# Changing an antibody Fv against a Nitrospinaceae signal transduction protein

The starting design is an antibody Fv modelled against a signal transduction protein from Nitrospinaceae.

Target sequence: MESIESQMTTPVINIYSEATAKEAAQLMKEKRIGSLLIKGYEGYVGIVSEKDLLYKVVGEDLPPNTVRLSSIMTESILSIEKTASSSKASILMLKYKINHLAITENDDIVGILSIKDLVHTKEKQSS

Starting design: VH: EVKLDETGGGLVQPGRPMKLSCVASGFIFKEYNLNWVRQSPEKGLEWVAQIRAKVQGYETYYSDSVKGRFTISRDDSKSSVYLQMNNLRAEDMGIYYCTSFKLVDDYWGQGTLVTVSA VL: DVVMTQTPLSLPVSLGDQASISCRSSQSDPLVKINVNLHWYLQKPGQSPKLLIYKVSNRYSGVPDRFSGSGSGTDFTLKISRVEAEDLGVYFCSQTIMFETTFGGGTKLEIK

Residues are numbered sequentially along each chain, not by an antibody convention. Every structure and every shift in binding here comes from prediction, not measurement.

The light chain makes most of the contact. Its CDR-L1 loop forms backbone hydrogen bonds with target I77, S79 and E81, while CDR-L3 sets light-chain I97 and M98 against target L78 and Y96. Light-chain D1, D29 and K33 form salt bridges with target K95, K88 and D107, respectively. Heavy-chain Q56 rests against target K56.

Each mutant is built on and compared with the template, the best design so far.

## Light-chain D29R

Light-chain D29R comes out level in the prediction, so the template stays. Reversing this CDR-L1 charge trades a salt bridge with target K88 for one with target E81. The pose shifts, and light-chain L31 loses its backbone hydrogen bond to E81, so gains and losses may cancel.

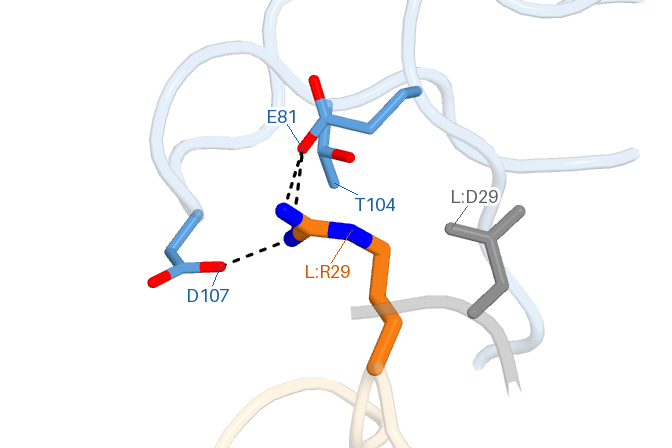
Light-chain D29R near target E81, T104 and D107, with the old binder laid onto the new pose, the old side chain gray, the new one orange and target residues blue. Here and below, any dashes link polar atoms that lie close in one sampled model; the description keeps to bonds found in a majority of the models.

## Heavy-chain K54L and light-chain K33R

Pairing heavy-chain K54L with light-chain K33R leaves predicted binding much as it was, and neither is kept. In CDR-H2, lysine only grazes target E60, and leucine finds no lasting partner. In CDR-L1, arginine preserves the hydrogen bonding to target S79 and the salt bridge with D107, as suits another long, positive side chain.

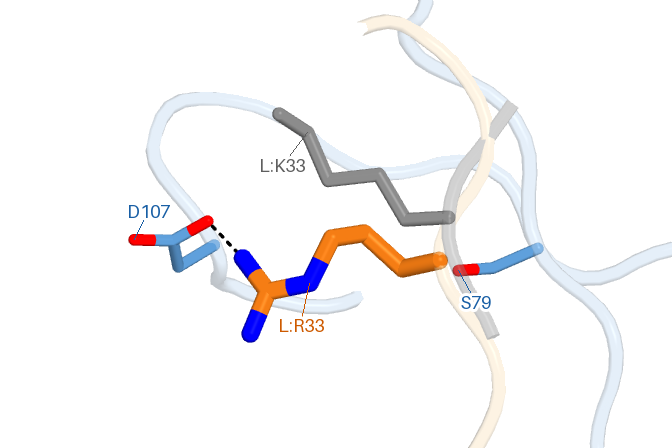
Light-chain K33R beside target S79 and D107.

## Light-chain L31N

Light-chain L31N ties with the template in the prediction and is set aside. Asparagine keeps leucine's backbone hydrogen bond with target E81 and still lies against E81 and A84, suggesting that this pose needs no hydrophobic side chain here.

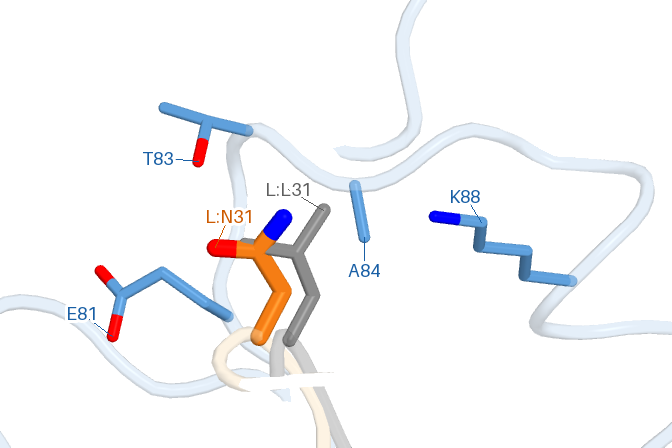
Light-chain L31N with target E81, T83, A84 and K88.

## Light-chain N35S

Light-chain N35S makes no clear difference to predicted binding and is not adopted. Serine retains this CDR-L1 position's contacts with target I77 and adds a hydrogen bond to its backbone. Hydrogen bonds lost elsewhere, to target E75 and S76, may offset that gain.

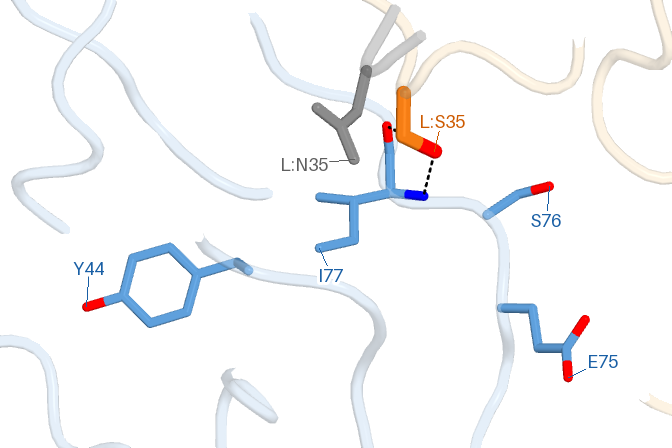
Light-chain N35S among target Y44, E75, S76 and I77.

## Light-chain F99I

With light-chain F99I, the prediction holds steady, as does the template. The CDR-L3 phenylalanine only brushes target K95 and Y96, and isoleucine makes no consistent contact. The ring seems to contribute little in this template.

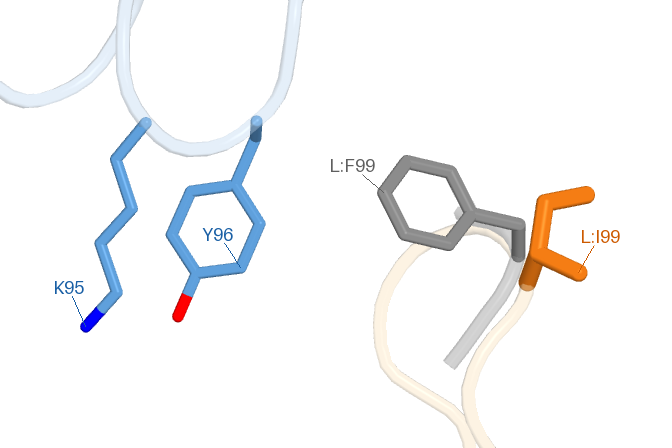
Light-chain F99I near target K95 and Y96.

## Light-chain T96S

Light-chain T96S is predicted to bind about as tightly as the template and is left behind. Threonine's backbone hydrogen bond to target S76 gives way to a glancing contact, which suggests that this CDR-L3 bond is dispensable.

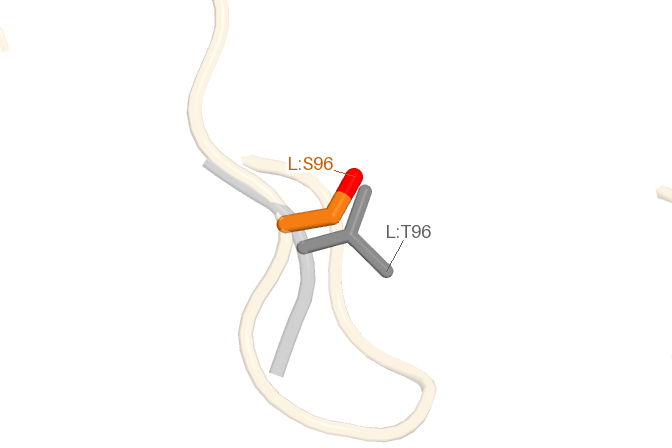
Light-chain T96S, with no target residue close enough to draw.

## Heavy-chain Q56E and light-chain N35V

The mutant combining heavy-chain Q56E and light-chain N35V comes out ahead in the prediction and becomes the template. Glutamate lies against target K56 as glutamine did, now offering an opposite charge. Valine keeps the backbone hydrogen bond with target I77 and puts a nonpolar side chain beside that isoleucine. Either match could help, but neither change is tested alone.

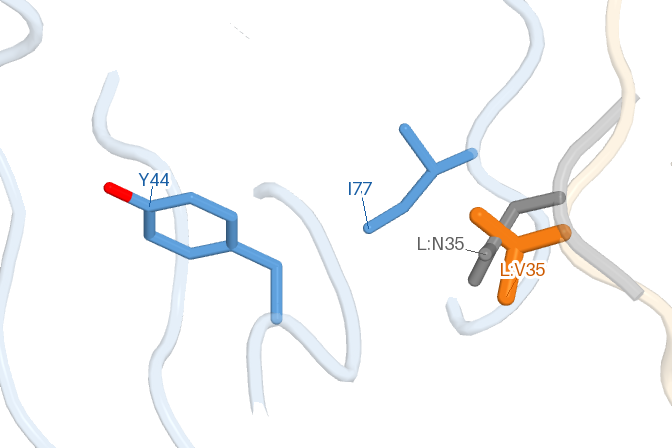
Light-chain N35V beside target Y44 and I77.

## Heavy-chain L103K

Heavy-chain L103K is predicted to bind more tightly and is carried forward. The CDR-H3 leucine has no stable contact, whereas lysine just reaches target S70 and S71. Such light contact explains little, though attraction to nearby target E75 may contribute.

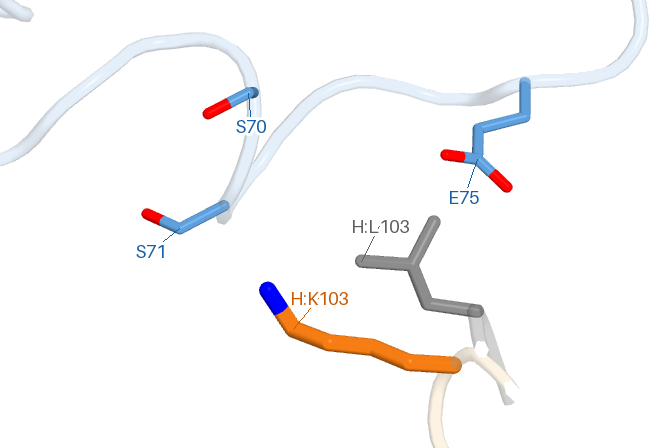
Heavy-chain L103K with target S70, S71 and E75.

## Light-chain V32K

Light-chain V32K moves ahead in the prediction and joins the template. Valine sits against target I80 and L92; lysine instead forms a backbone hydrogen bond with target S79 and salt bridges with E81 and D107. Neighbouring contacts rearrange: light-chain D29 switches from target K88 to K95, light-chain P30 meets target L92, and light-chain L31 releases target E81. Matching the acidic patch plausibly outweighs the losses.

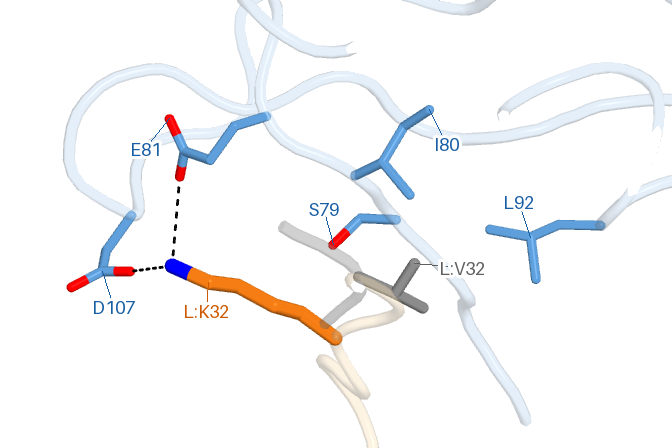
Light-chain V32K among target S79, I80, E81, L92 and D107.

## Light-chain I97L

Light-chain I97L comes out even in the prediction and is not kept. Both isomers lie against target L78 and Y96, and the surrounding contacts reshuffle without evident benefit.

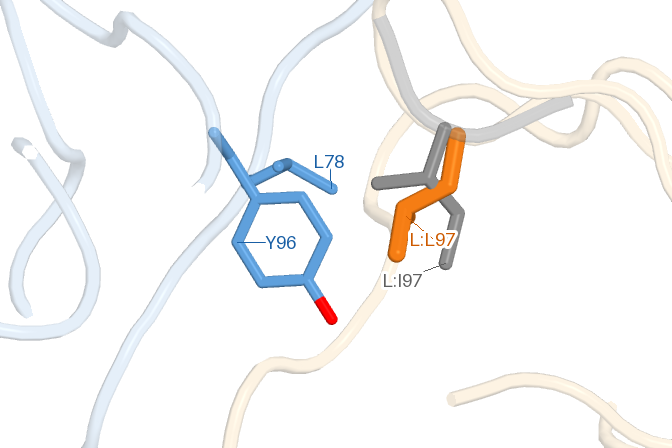
Light-chain I97L against target L78 and Y96.

## Light-chain V35I

Predicted binding is essentially unchanged by light-chain V35I, so valine stays. Isoleucine covers target V45, E75 and I77 as valine does and also reaches S76. The extra carbon fits but apparently adds little.

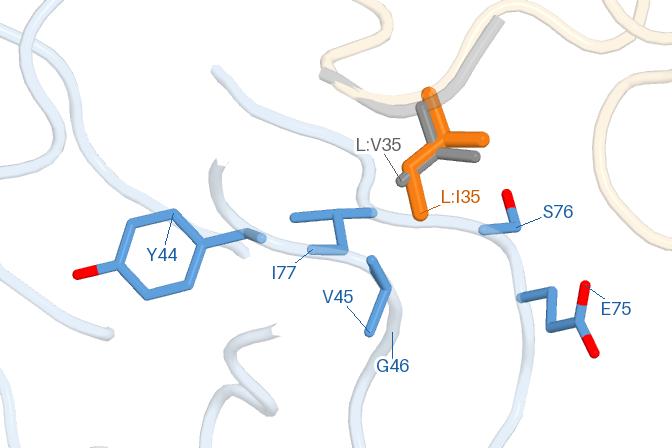
Light-chain V35I with target V45, E75, S76 and I77.

## Light-chain I97V

Light-chain I97V lands neither ahead nor behind in the prediction, and isoleucine remains. The smaller valine still touches target L78 and Y96. This patch seems to accept valine, leucine and isoleucine alike.

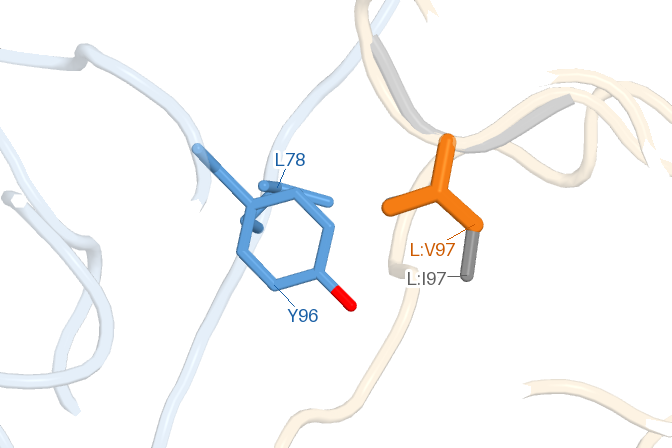
Light-chain I97V against target L78 and Y96.

## Light-chain N37R

Light-chain N37R is predicted to bind more weakly and is dropped. The CDR-L1 asparagine hydrogen-bonds to the backbone of target E75, while arginine bonds to S76 instead. Earlier mutants lose the E75 bond without a clear penalty, so arginine's bulk or charge may be the greater problem.

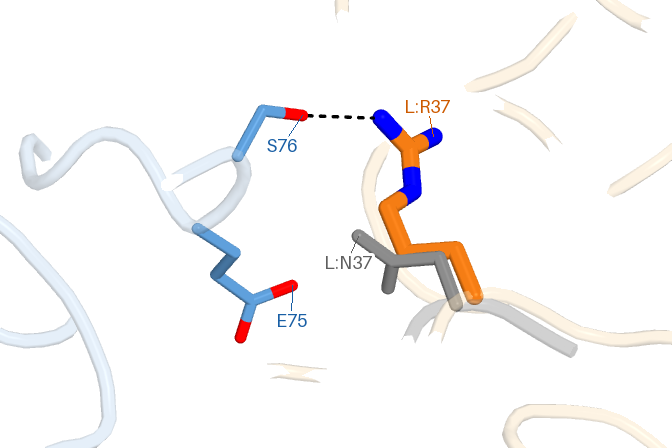
Light-chain N37R beside target E75 and S76.

## Heavy-chain E56Y

Heavy-chain E56Y falls far behind in the prediction, and glutamate stays. Glutamate rests against target K56, but the tyrosine mutant cannot be placed reliably, leaving no new contacts to interpret. Lost charge may not be the whole reason, since neutral glutamine also sits against K56; the bulky ring may fit poorly.

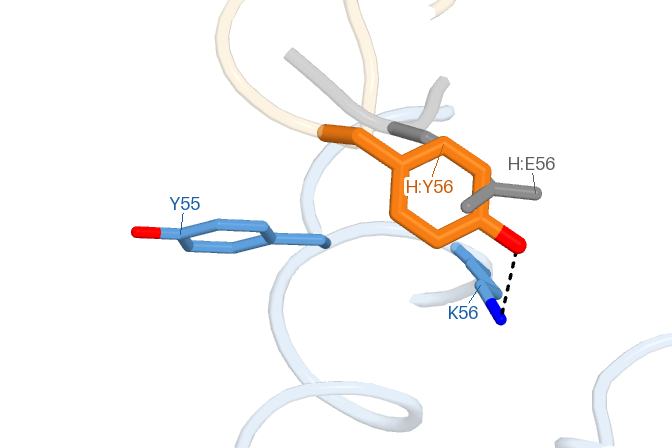
Heavy-chain E56Y near target Y55 and K56.

## Heavy-chain K103N

Heavy-chain K103N comes out behind in the prediction and is discarded. In the current template, lysine hydrogen-bonds to the backbone of target S70, touches S71 and forms a salt bridge with E75. The shorter, neutral asparagine holds none of these. Together with the original leucine, this suggests that reach and positive charge matter here.

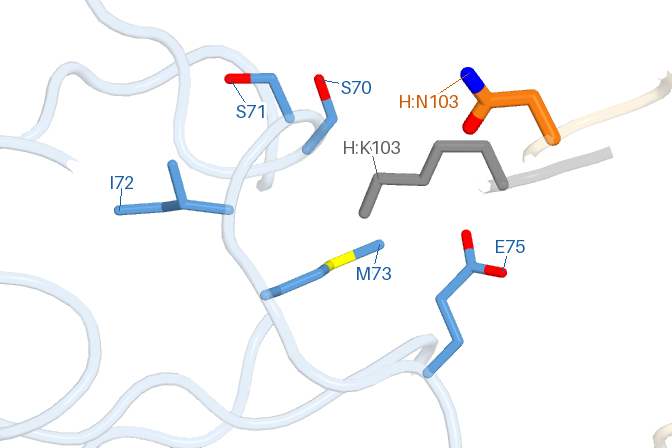
Heavy-chain K103N with target S70, S71 and E75.

## Light-chain E100L

Light-chain E100L is predicted to bind more tightly, giving a new template. The CDR-L3 glutamate has no regular partner, and leucine only skims target Y96. Elsewhere, light-chain K33 and V35 gain contact with target L78 and S76, respectively, while light-chain D29 loses its salt bridge to target K95. Removing an unpaired charge may help, but the contacts give no clear explanation.

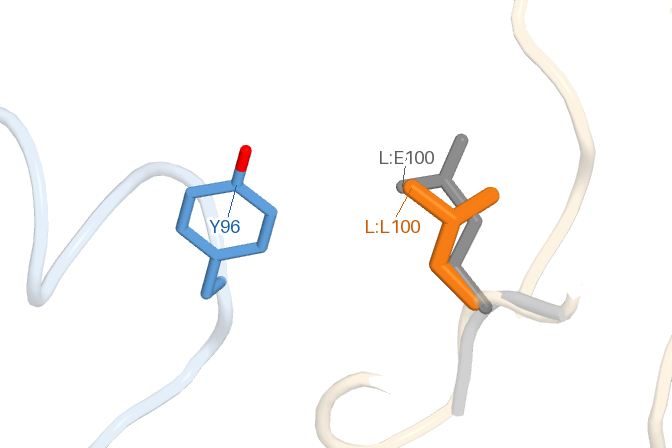
Light-chain E100L near target Y96.

## Light-chain V35I and F99P

Together, light-chain V35I and F99P are predicted to bind far more weakly, and neither is kept. Isoleucine retains valine's contacts. Phenylalanine by now lies against target Y96 and K97, whereas proline hardly reaches Y96, and light-chain I97 and M98 lose that tyrosine too. Since V35I alone is neutral on an earlier template, proline is the likelier cause, perhaps by removing the aromatic ring and constraining the CDR-L3 backbone.

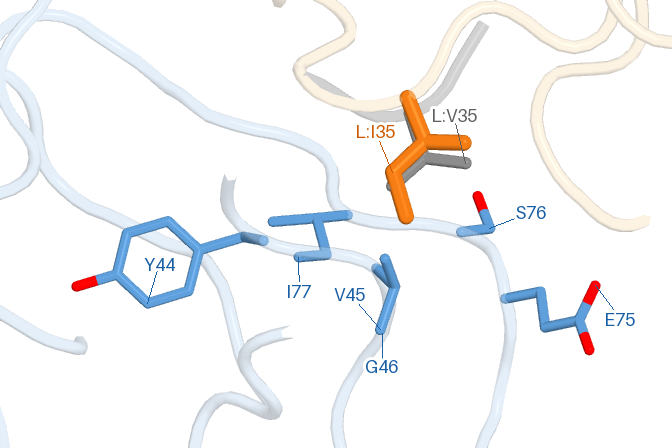
Light-chain V35I among target V45, E75, S76 and I77.

## The final design

The best design is the template that carries heavy-chain Q56E and L103K with light-chain V32K, N35V and E100L. It comes out far ahead of the start in the prediction, with moderate confidence in its modelled interface.

Final design: VH: EVKLDETGGGLVQPGRPMKLSCVASGFIFKEYNLNWVRQSPEKGLEWVAQIRAKVEGYETYYSDSVKGRFTISRDDSKSSVYLQMNNLRAEDMGIYYCTSFKKVDDYWGQGTLVTVSA VL: DVVMTQTPLSLPVSLGDQASISCRSSQSDPLKKIVVNLHWYLQKPGQSPKLLIYKVSNRYSGVPDRFSGSGSGTDFTLKISRVEAEDLGVYFCSQTIMFLTTFGGGTKLEIK

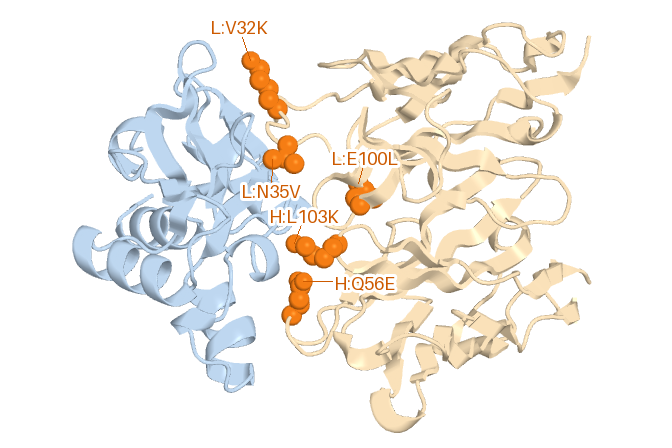
The whole final complex, with the target pale blue, the binder pale orange and side chains that differ from the start as orange spheres.

## What this target wants from a binder

The predictions favor a CDR-L1 backbone paired with target I77 and S79, in the final design through light-chain I34 and K32. They also favor nonpolar cover: light-chain P30 and L31 over target L92, and light-chain I97, M98 and F99 around target Y96. Light-chain position 35 accepts valine or isoleucine, and position 97 accepts leucine as well.

Around this core, they favor complementary charges: light-chain K32 facing target D107, heavy-chain K103 facing target E75 and, less certainly, heavy-chain E56 facing target K56. They disfavor tyrosine at heavy-chain 56, a short neutral side chain at heavy-chain 103, arginine in place of light-chain N37 and, probably, proline at light-chain 99.